Student: What is the target?

Tutor: It is a bacterial MORN repeat variant, possibly a single domain of a larger protein.

Student: And where does the binder sit?

Tutor: On a surface made mostly of strands, bordered by a helical stretch and an aspartate-rich loop. It mixes aromatic side chains with charged and polar ones.

Student: Here is the target sequence: MKALLFFSCYLMVATLVTSDGGNITNEKISLEGVWELQNQQMYEDGTVSEIMENENGYRQVKMYSKGKVMWTRNDPSDSNEWFGYGTYTIKNGMLEERLEYASGPMMKVVDTTQVFRFELVMEKKAYQQIQLDDDGNRFHGESYTRVE

And this is the starting design, a 93-residue minibinder: KVKIEKNGNKYTAHIKTTKPEKALSKINAVFQYLIRVKGLAIKVPEEIIVPEETAEVIIKVENGELKKIIFKDKSGKVIKEIDPDGKTTEYKQ

The two are predicted to dock like this:
């Protein structure tokens, strides 16, 4: 009676599945990792007035690591290349990003606006960054899901 | 209420408001959005004064450059314009 080999393989698979379930708690509050843009929102009077889905192959990926942020954008309708690199901090629920260098179009922005602030809404595998107007009201949001 | 339209190399933002004293906050938010999200190196005029009778603001951008800020009253009449260098034109009636 030599059924132990198949039984052992089954147990190893089951053990791996159980162990993977425990790792979900490590993703809850950190921007560390890779994130892909899912959609954008416009806000009016504190509520979402429009949801803008990605169109025609539009993609944006953001990466955060140890105070660094970078992003790339693919927009097939646009002949320019889009990327940026800089630093970030989180303070009092606000995400602050400072752009250090970027693709050509964005380099003109670096000379005029170096720091971008967002309200940060974090979940386990999703985050939203929300631009506020000068009165602190929500204006525009970007919703991301975690790739890694 | 804010609506932003793109047509080729042109962006037009429409800001409809019942509270002209708060319209500047929306104007600044539109510029920040166009600069950050659309990658436009717009020179924002240093001082923007919103007329009290304003019901709509229109911001026109072409080739990444501000072309005009237009202020309309509730009847749709243009009451003020601001050029890219900050020069203002005010209209009677």

How do they meet?

Tutor: Mainly through the binder's first helix, with help from its first strand and a loop. Bear in mind that every structure and outcome here comes from computer prediction, not from measurement.

Student: The first mutant combines I35S and K38V, both in that helix. What happens?

Tutor: Predicted binding is weaker. The binder's Ile35 rests against the target's Val109, which the small, polar serine hardly reaches. Position 38 is marginal either way: lysine grazes the target's Trp82, and valine grazes Trp82 and Arg73. Lost hydrophobic packing at 35 is a plausible cause, but the two mutations cannot be separated. The starting design remains the baseline.

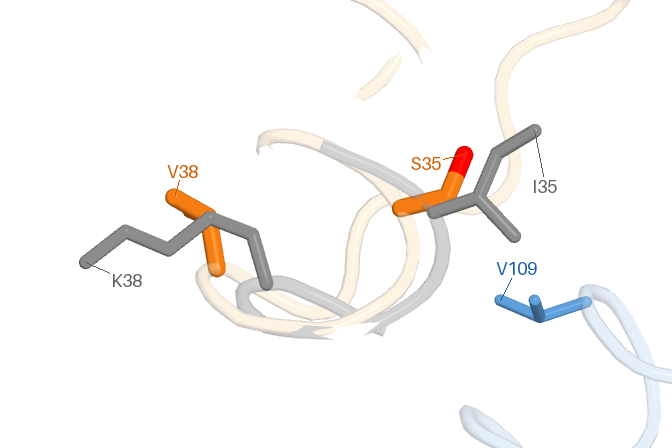
I35S and K38V near the target's Val109, with old side chains in gray, new ones in orange and target residues in blue. Throughout, dashed lines are the polar contacts of just the one model drawn; the text counts only contacts that most of the models share.

Student: What about R36Y together with K38H?

Tutor: This pair makes predicted binding stronger. The binder's Arg36 lies against the target's Phe116 and Phe118 and forms a salt bridge with Glu142. Tyrosine gives up that bridge but keeps both phenylalanines, adds packing against Trp71 and Glu97, and hydrogen bonds to Lys62, Glu97 and Gln129. An aromatic ring with a polar tip seems well matched to this mixed pocket. The binder's Ile35 now also meets the target's Phe116, while His38 only brushes Arg73 and Trp82. The contacts point toward Tyr36, though this mutant does not isolate it. Both mutations enter the baseline.

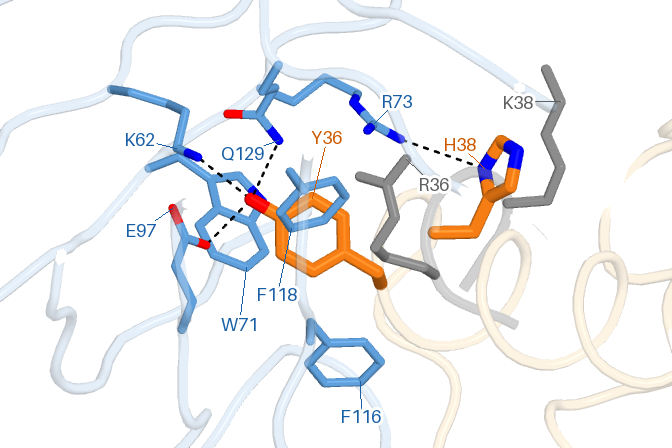
R36Y and K38H with the target's Lys62, Trp71, Arg73, Glu97, Phe116, Phe118 and Gln129.

Student: How does S25N with V37Y fare?

Tutor: Predicted binding is much weaker. The binder's Ser25 sits against the target's Asp133 and hydrogen bonds to the backbone of Asp134; asparagine instead leans on Asp134 and bonds to Asp135. At binder position 37, tyrosine preserves valine's backbone hydrogen bond to the target's Arg73 and adds packing against Phe118, His140 and Glu142. So extra contacts need not help. The larger side chains may disturb the seating of the helix, but either could be responsible, and neither is kept.

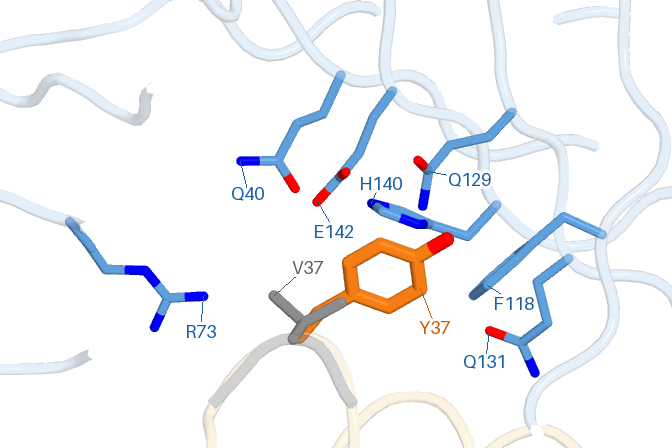
V37Y among the target's Arg73, Phe118, His140 and Glu142.

Student: And I35Q on its own?

Tutor: There is little change in predicted binding. Glutamine trades isoleucine's contact with the target's Phe116 for packing against Val109 and a hydrogen bond to Thr113, and the binder's Ser25 picks up contact with the target's Asp134. The gains and the loss may roughly cancel. The baseline keeps Ile35.

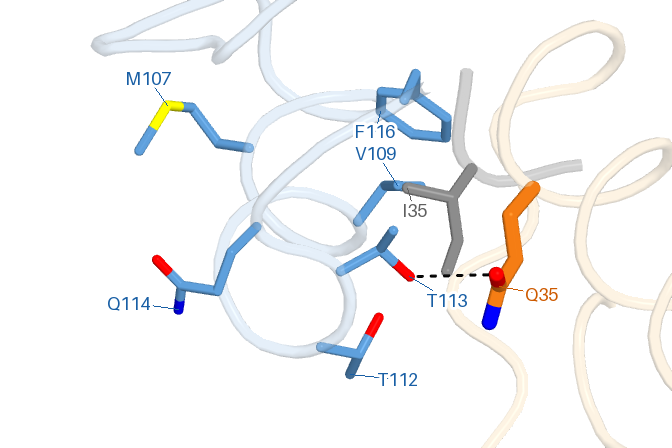
I35Q beside the target's Val109, Thr113 and Phe116.

Student: K22E reverses a charge in the helix. What does that do?

Tutor: Predicted binding stays about the same. The binder's Lys22 only skims the target's Asp135, as does glutamate. You might expect repulsion between the acids, but the position is probably too peripheral for that to matter. Lys22 stays.

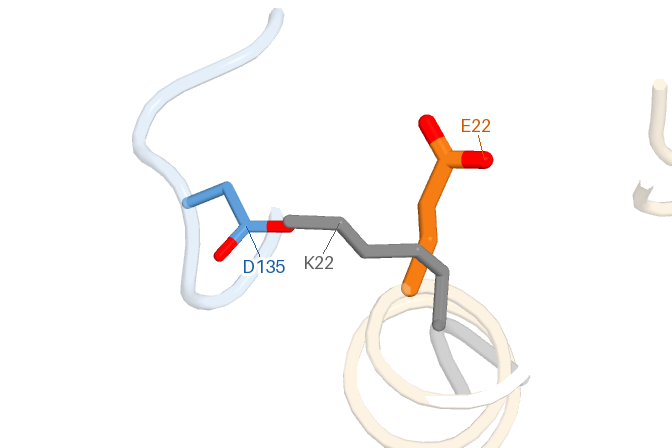
K22E near the target's Asp135.

Student: What does A29L do?

Tutor: It leaves predicted binding far weaker. The binder's Ala29 nestles against the target's Asp133 and Phe139, with its backbone hydrogen bonded to Gln131. With leucine, no reliable bound arrangement emerges, so there are no new contacts to describe. The likely explanation is that a space fitting a methyl group cannot take a branched chain. Alanine is retained.

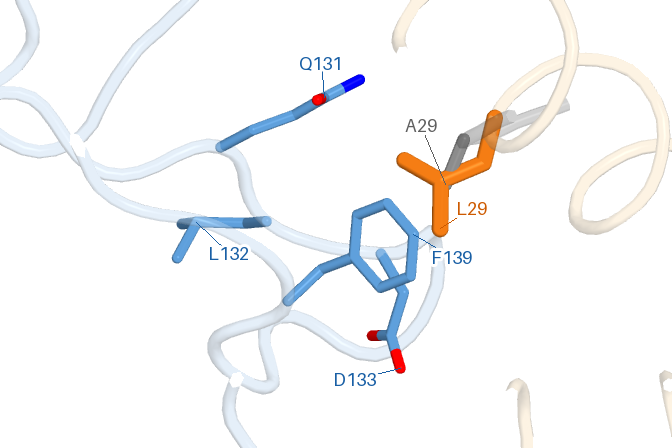
A29L with the target's Gln131, Leu132, Asp133 and Phe139.

Student: How about I35W?

Tutor: Predicted binding is essentially unchanged. Tryptophan holds on to isoleucine's contact with the target's Phe116 and also reaches Gln114. There appears to be room for a large ring here, but bulk alone brings no clear benefit, and the baseline stands.

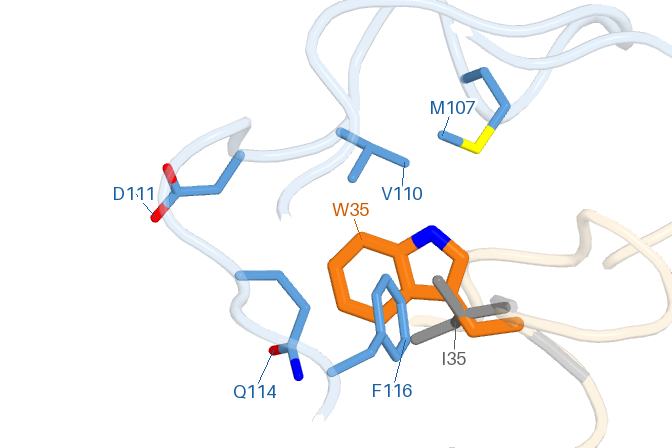
I35W next to the target's Gln114 and Phe116.

Student: What happens with A29S?

Tutor: Serine gives weaker predicted binding. It retains the backbone hydrogen bond to the target's Gln131 and the packing against Phe139, but loses Asp133. The binder's Ser25 also slides from Asp133 to Asp134, and its Lys22 gains a salt bridge with Asp135, which does not make up the difference. Even an added hydroxyl seems to unsettle this close fit, so Ala29 stays.

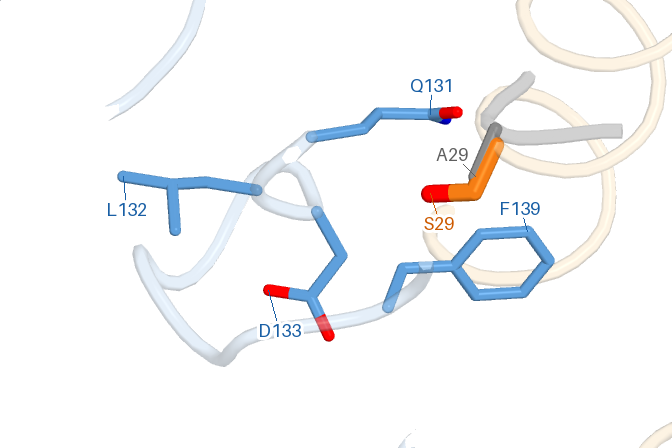
A29S beside the target's Gln131, Asp133 and Phe139.

Student: And Q32A, about a turn along the helix?

Tutor: Predicted binding weakens. In the baseline, the binder's Gln32 makes only glancing contact with the target's Phe116 and Gln131, and alanine retains just the light touch on Gln131. Such faint contacts do not really explain the loss. Glutamine is kept.

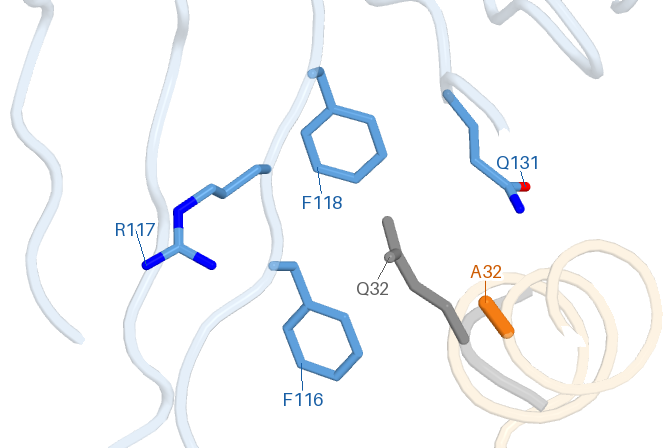
Q32A with the target's Phe116, Arg117, Phe118 and Gln131.

Student: What about L40M, in the loop after the helix?

Tutor: It makes no real difference to predicted binding. The binder's Leu40 just grazes the target's Trp82, and methionine finds no consistent partner, so there was probably little to lose. Leu40 remains.

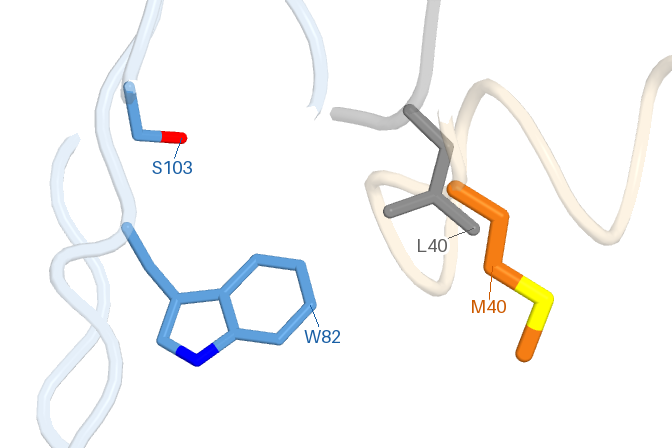
L40M near the target's Trp82 and Ser103.

Student: Y36F removes a hydroxyl. What is the result?

Tutor: Weaker predicted binding. Phenylalanine still lies against the target's Phe116 and Phe118, but tyrosine's hydrogen bonds to Lys62, Glu97 and Gln129 disappear, along with its packing against Trp71 and Glu97. The binder also shifts on the target. Since the hydroxyl is the only chemical difference, it probably helps anchor the helix. The baseline keeps Tyr36.

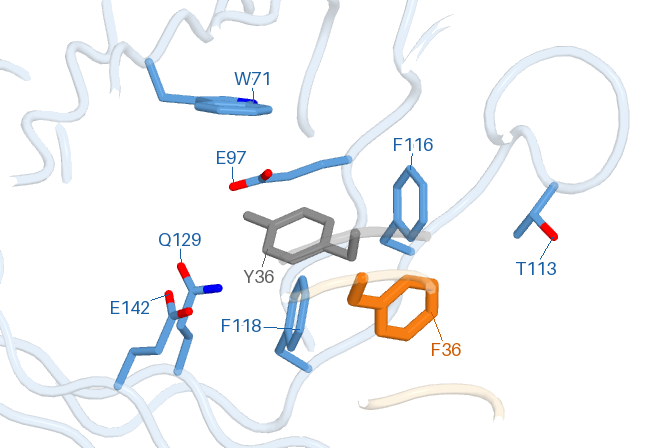
Y36F among the target's Trp71, Glu97, Phe116, Phe118 and Gln129.

Student: And K22R?

Tutor: Predicted binding holds roughly level. Arginine, like lysine, scarcely reaches the target's Asp135. Together with K22E, this suggests that charge at binder position 22 matters little. The mutation is not carried forward.

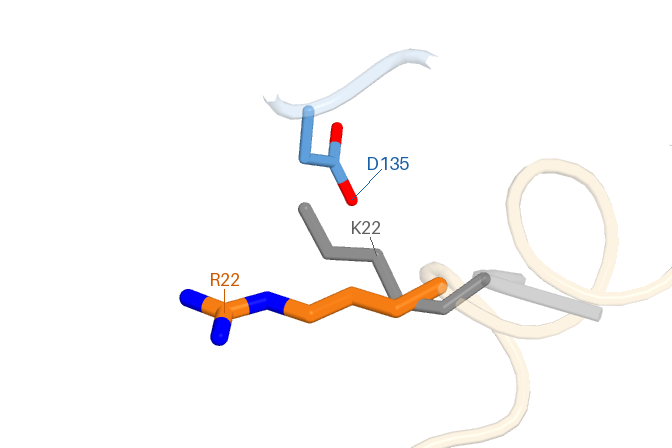
K22R near the target's Asp135.

Student: What does Y36I give?

Tutor: Much weaker predicted binding. Isoleucine contacts the target's Phe116 and Phe118, and its backbone hydrogen bonds to Arg73, but it loses tyrosine's links to Lys62, Trp71, Glu97 and Gln129. It does worse than phenylalanine, which suggests that the ring's reach and flat shape count as well as the hydroxyl. Tyr36 stays.

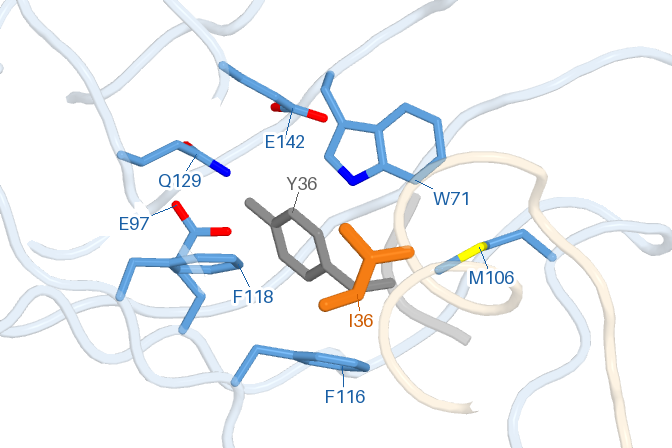
Y36I with the target's Trp71, Glu97, Phe116, Phe118 and Gln129.

Student: How does I35M do?

Tutor: Predicted binding becomes stronger. Where isoleucine packs against the target's Phe116, methionine spans Val109, Gln114 and Phe116. Glutamine and tryptophan each covered only part of that patch, so a flexible, unbranched, nonpolar chain may follow its contour best. Met35 joins the baseline.

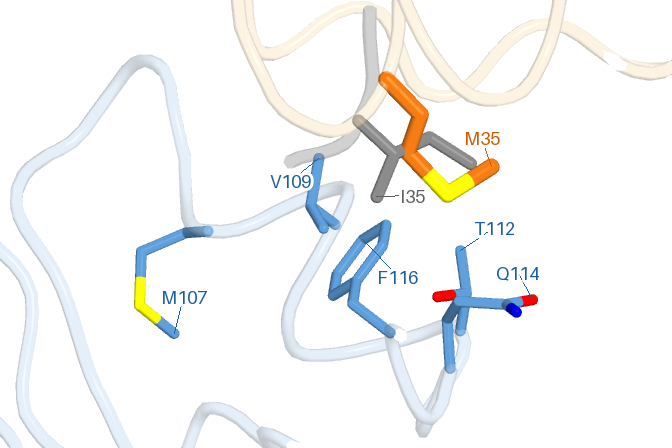
I35M alongside the target's Val109, Gln114 and Phe116.

Student: What about M35L combined with Y36M?

Tutor: Predicted binding is far weaker. Leucine keeps the target's Val109 and Phe116 but swaps Gln114 for Met106. Methionine at 36 stays against Phe116 and Phe118 and gains a backbone hydrogen bond to Arg73, yet loses the bonds to Lys62, Glu97 and Gln129. Elsewhere, the binder's Gln32 settles against the target's Gln131, while its Ala41 loses Lys108 and Val109. The other mutants at 36 make losing tyrosine a likely cause, though leucine's share is unknown. Neither mutation is adopted.

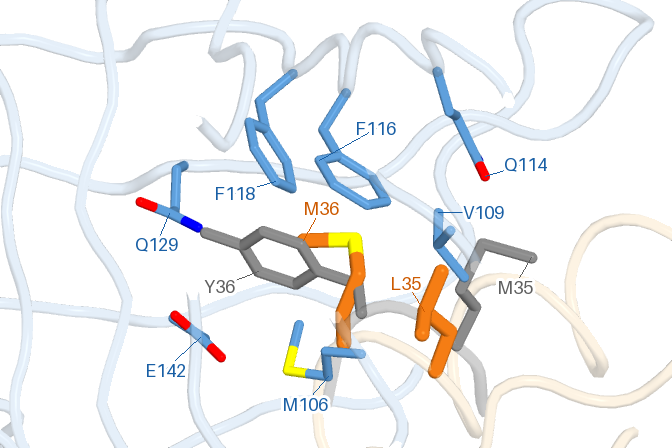
M35L and Y36M with the target's Met106, Val109, Gln114, Phe116, Phe118 and Gln129.

Student: And A29H?

Tutor: Histidine makes predicted binding much weaker. In place of alanine's snug fit against the target's Gln131, Asp133 and Phe139, there is no dependable placement of the binder. As with leucine, crowding is the probable reason. The baseline is unchanged.

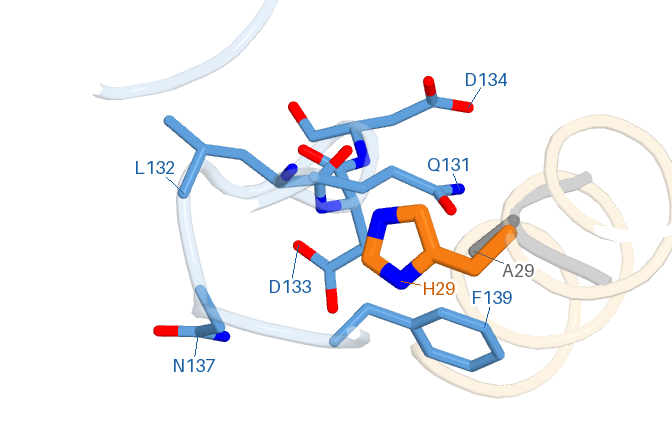
A29H laid onto the earlier design's pose, with the target's Gln131, Asp133 and Phe139.

Student: Which design comes out best overall?

Tutor: The one carrying I35M, R36Y and K38H, with a confidently modelled interface and much stronger predicted binding than the start. Its sequence is: KVKIEKNGNKYTAHIKTTKPEKALSKINAVFQYLMYVHGLAIKVPEEIIVPEETAEVIIKVENGELKKIIFKDKSGKVIKEIDPDGKTTEYKQ

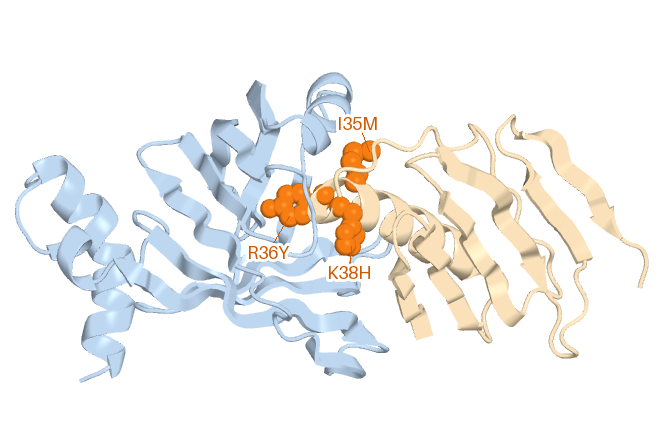
The whole final complex, with the target in pale blue, the binder in pale orange and side chains that differ from the start as orange spheres.

Student: So what does this target want from a binder?

Tutor: The predictions favor a closely seated helix with tyrosine at 36, its ring against the target's Phe116 and Phe118 and its hydroxyl among Lys62, Glu97 and Gln129. They favor methionine at 35, stretched across Val109, Gln114 and Phe116, alanine in the tight space at 29, and glutamine over alanine at 32.

Around these, the binder's Ser25, Lys26 and Asn28 offer polar partners to the target's aspartate loop, and its Val2, Val30 and Tyr33 gather around the target's Phe139, although none of those is varied alone. Binder positions 22 and 40 look tolerant, and the contribution of His38 is unresolved. The predictions argue against anything larger than alanine at 29, giving up the hydroxyl or ring at 36, and enlarging 25 and 37 together.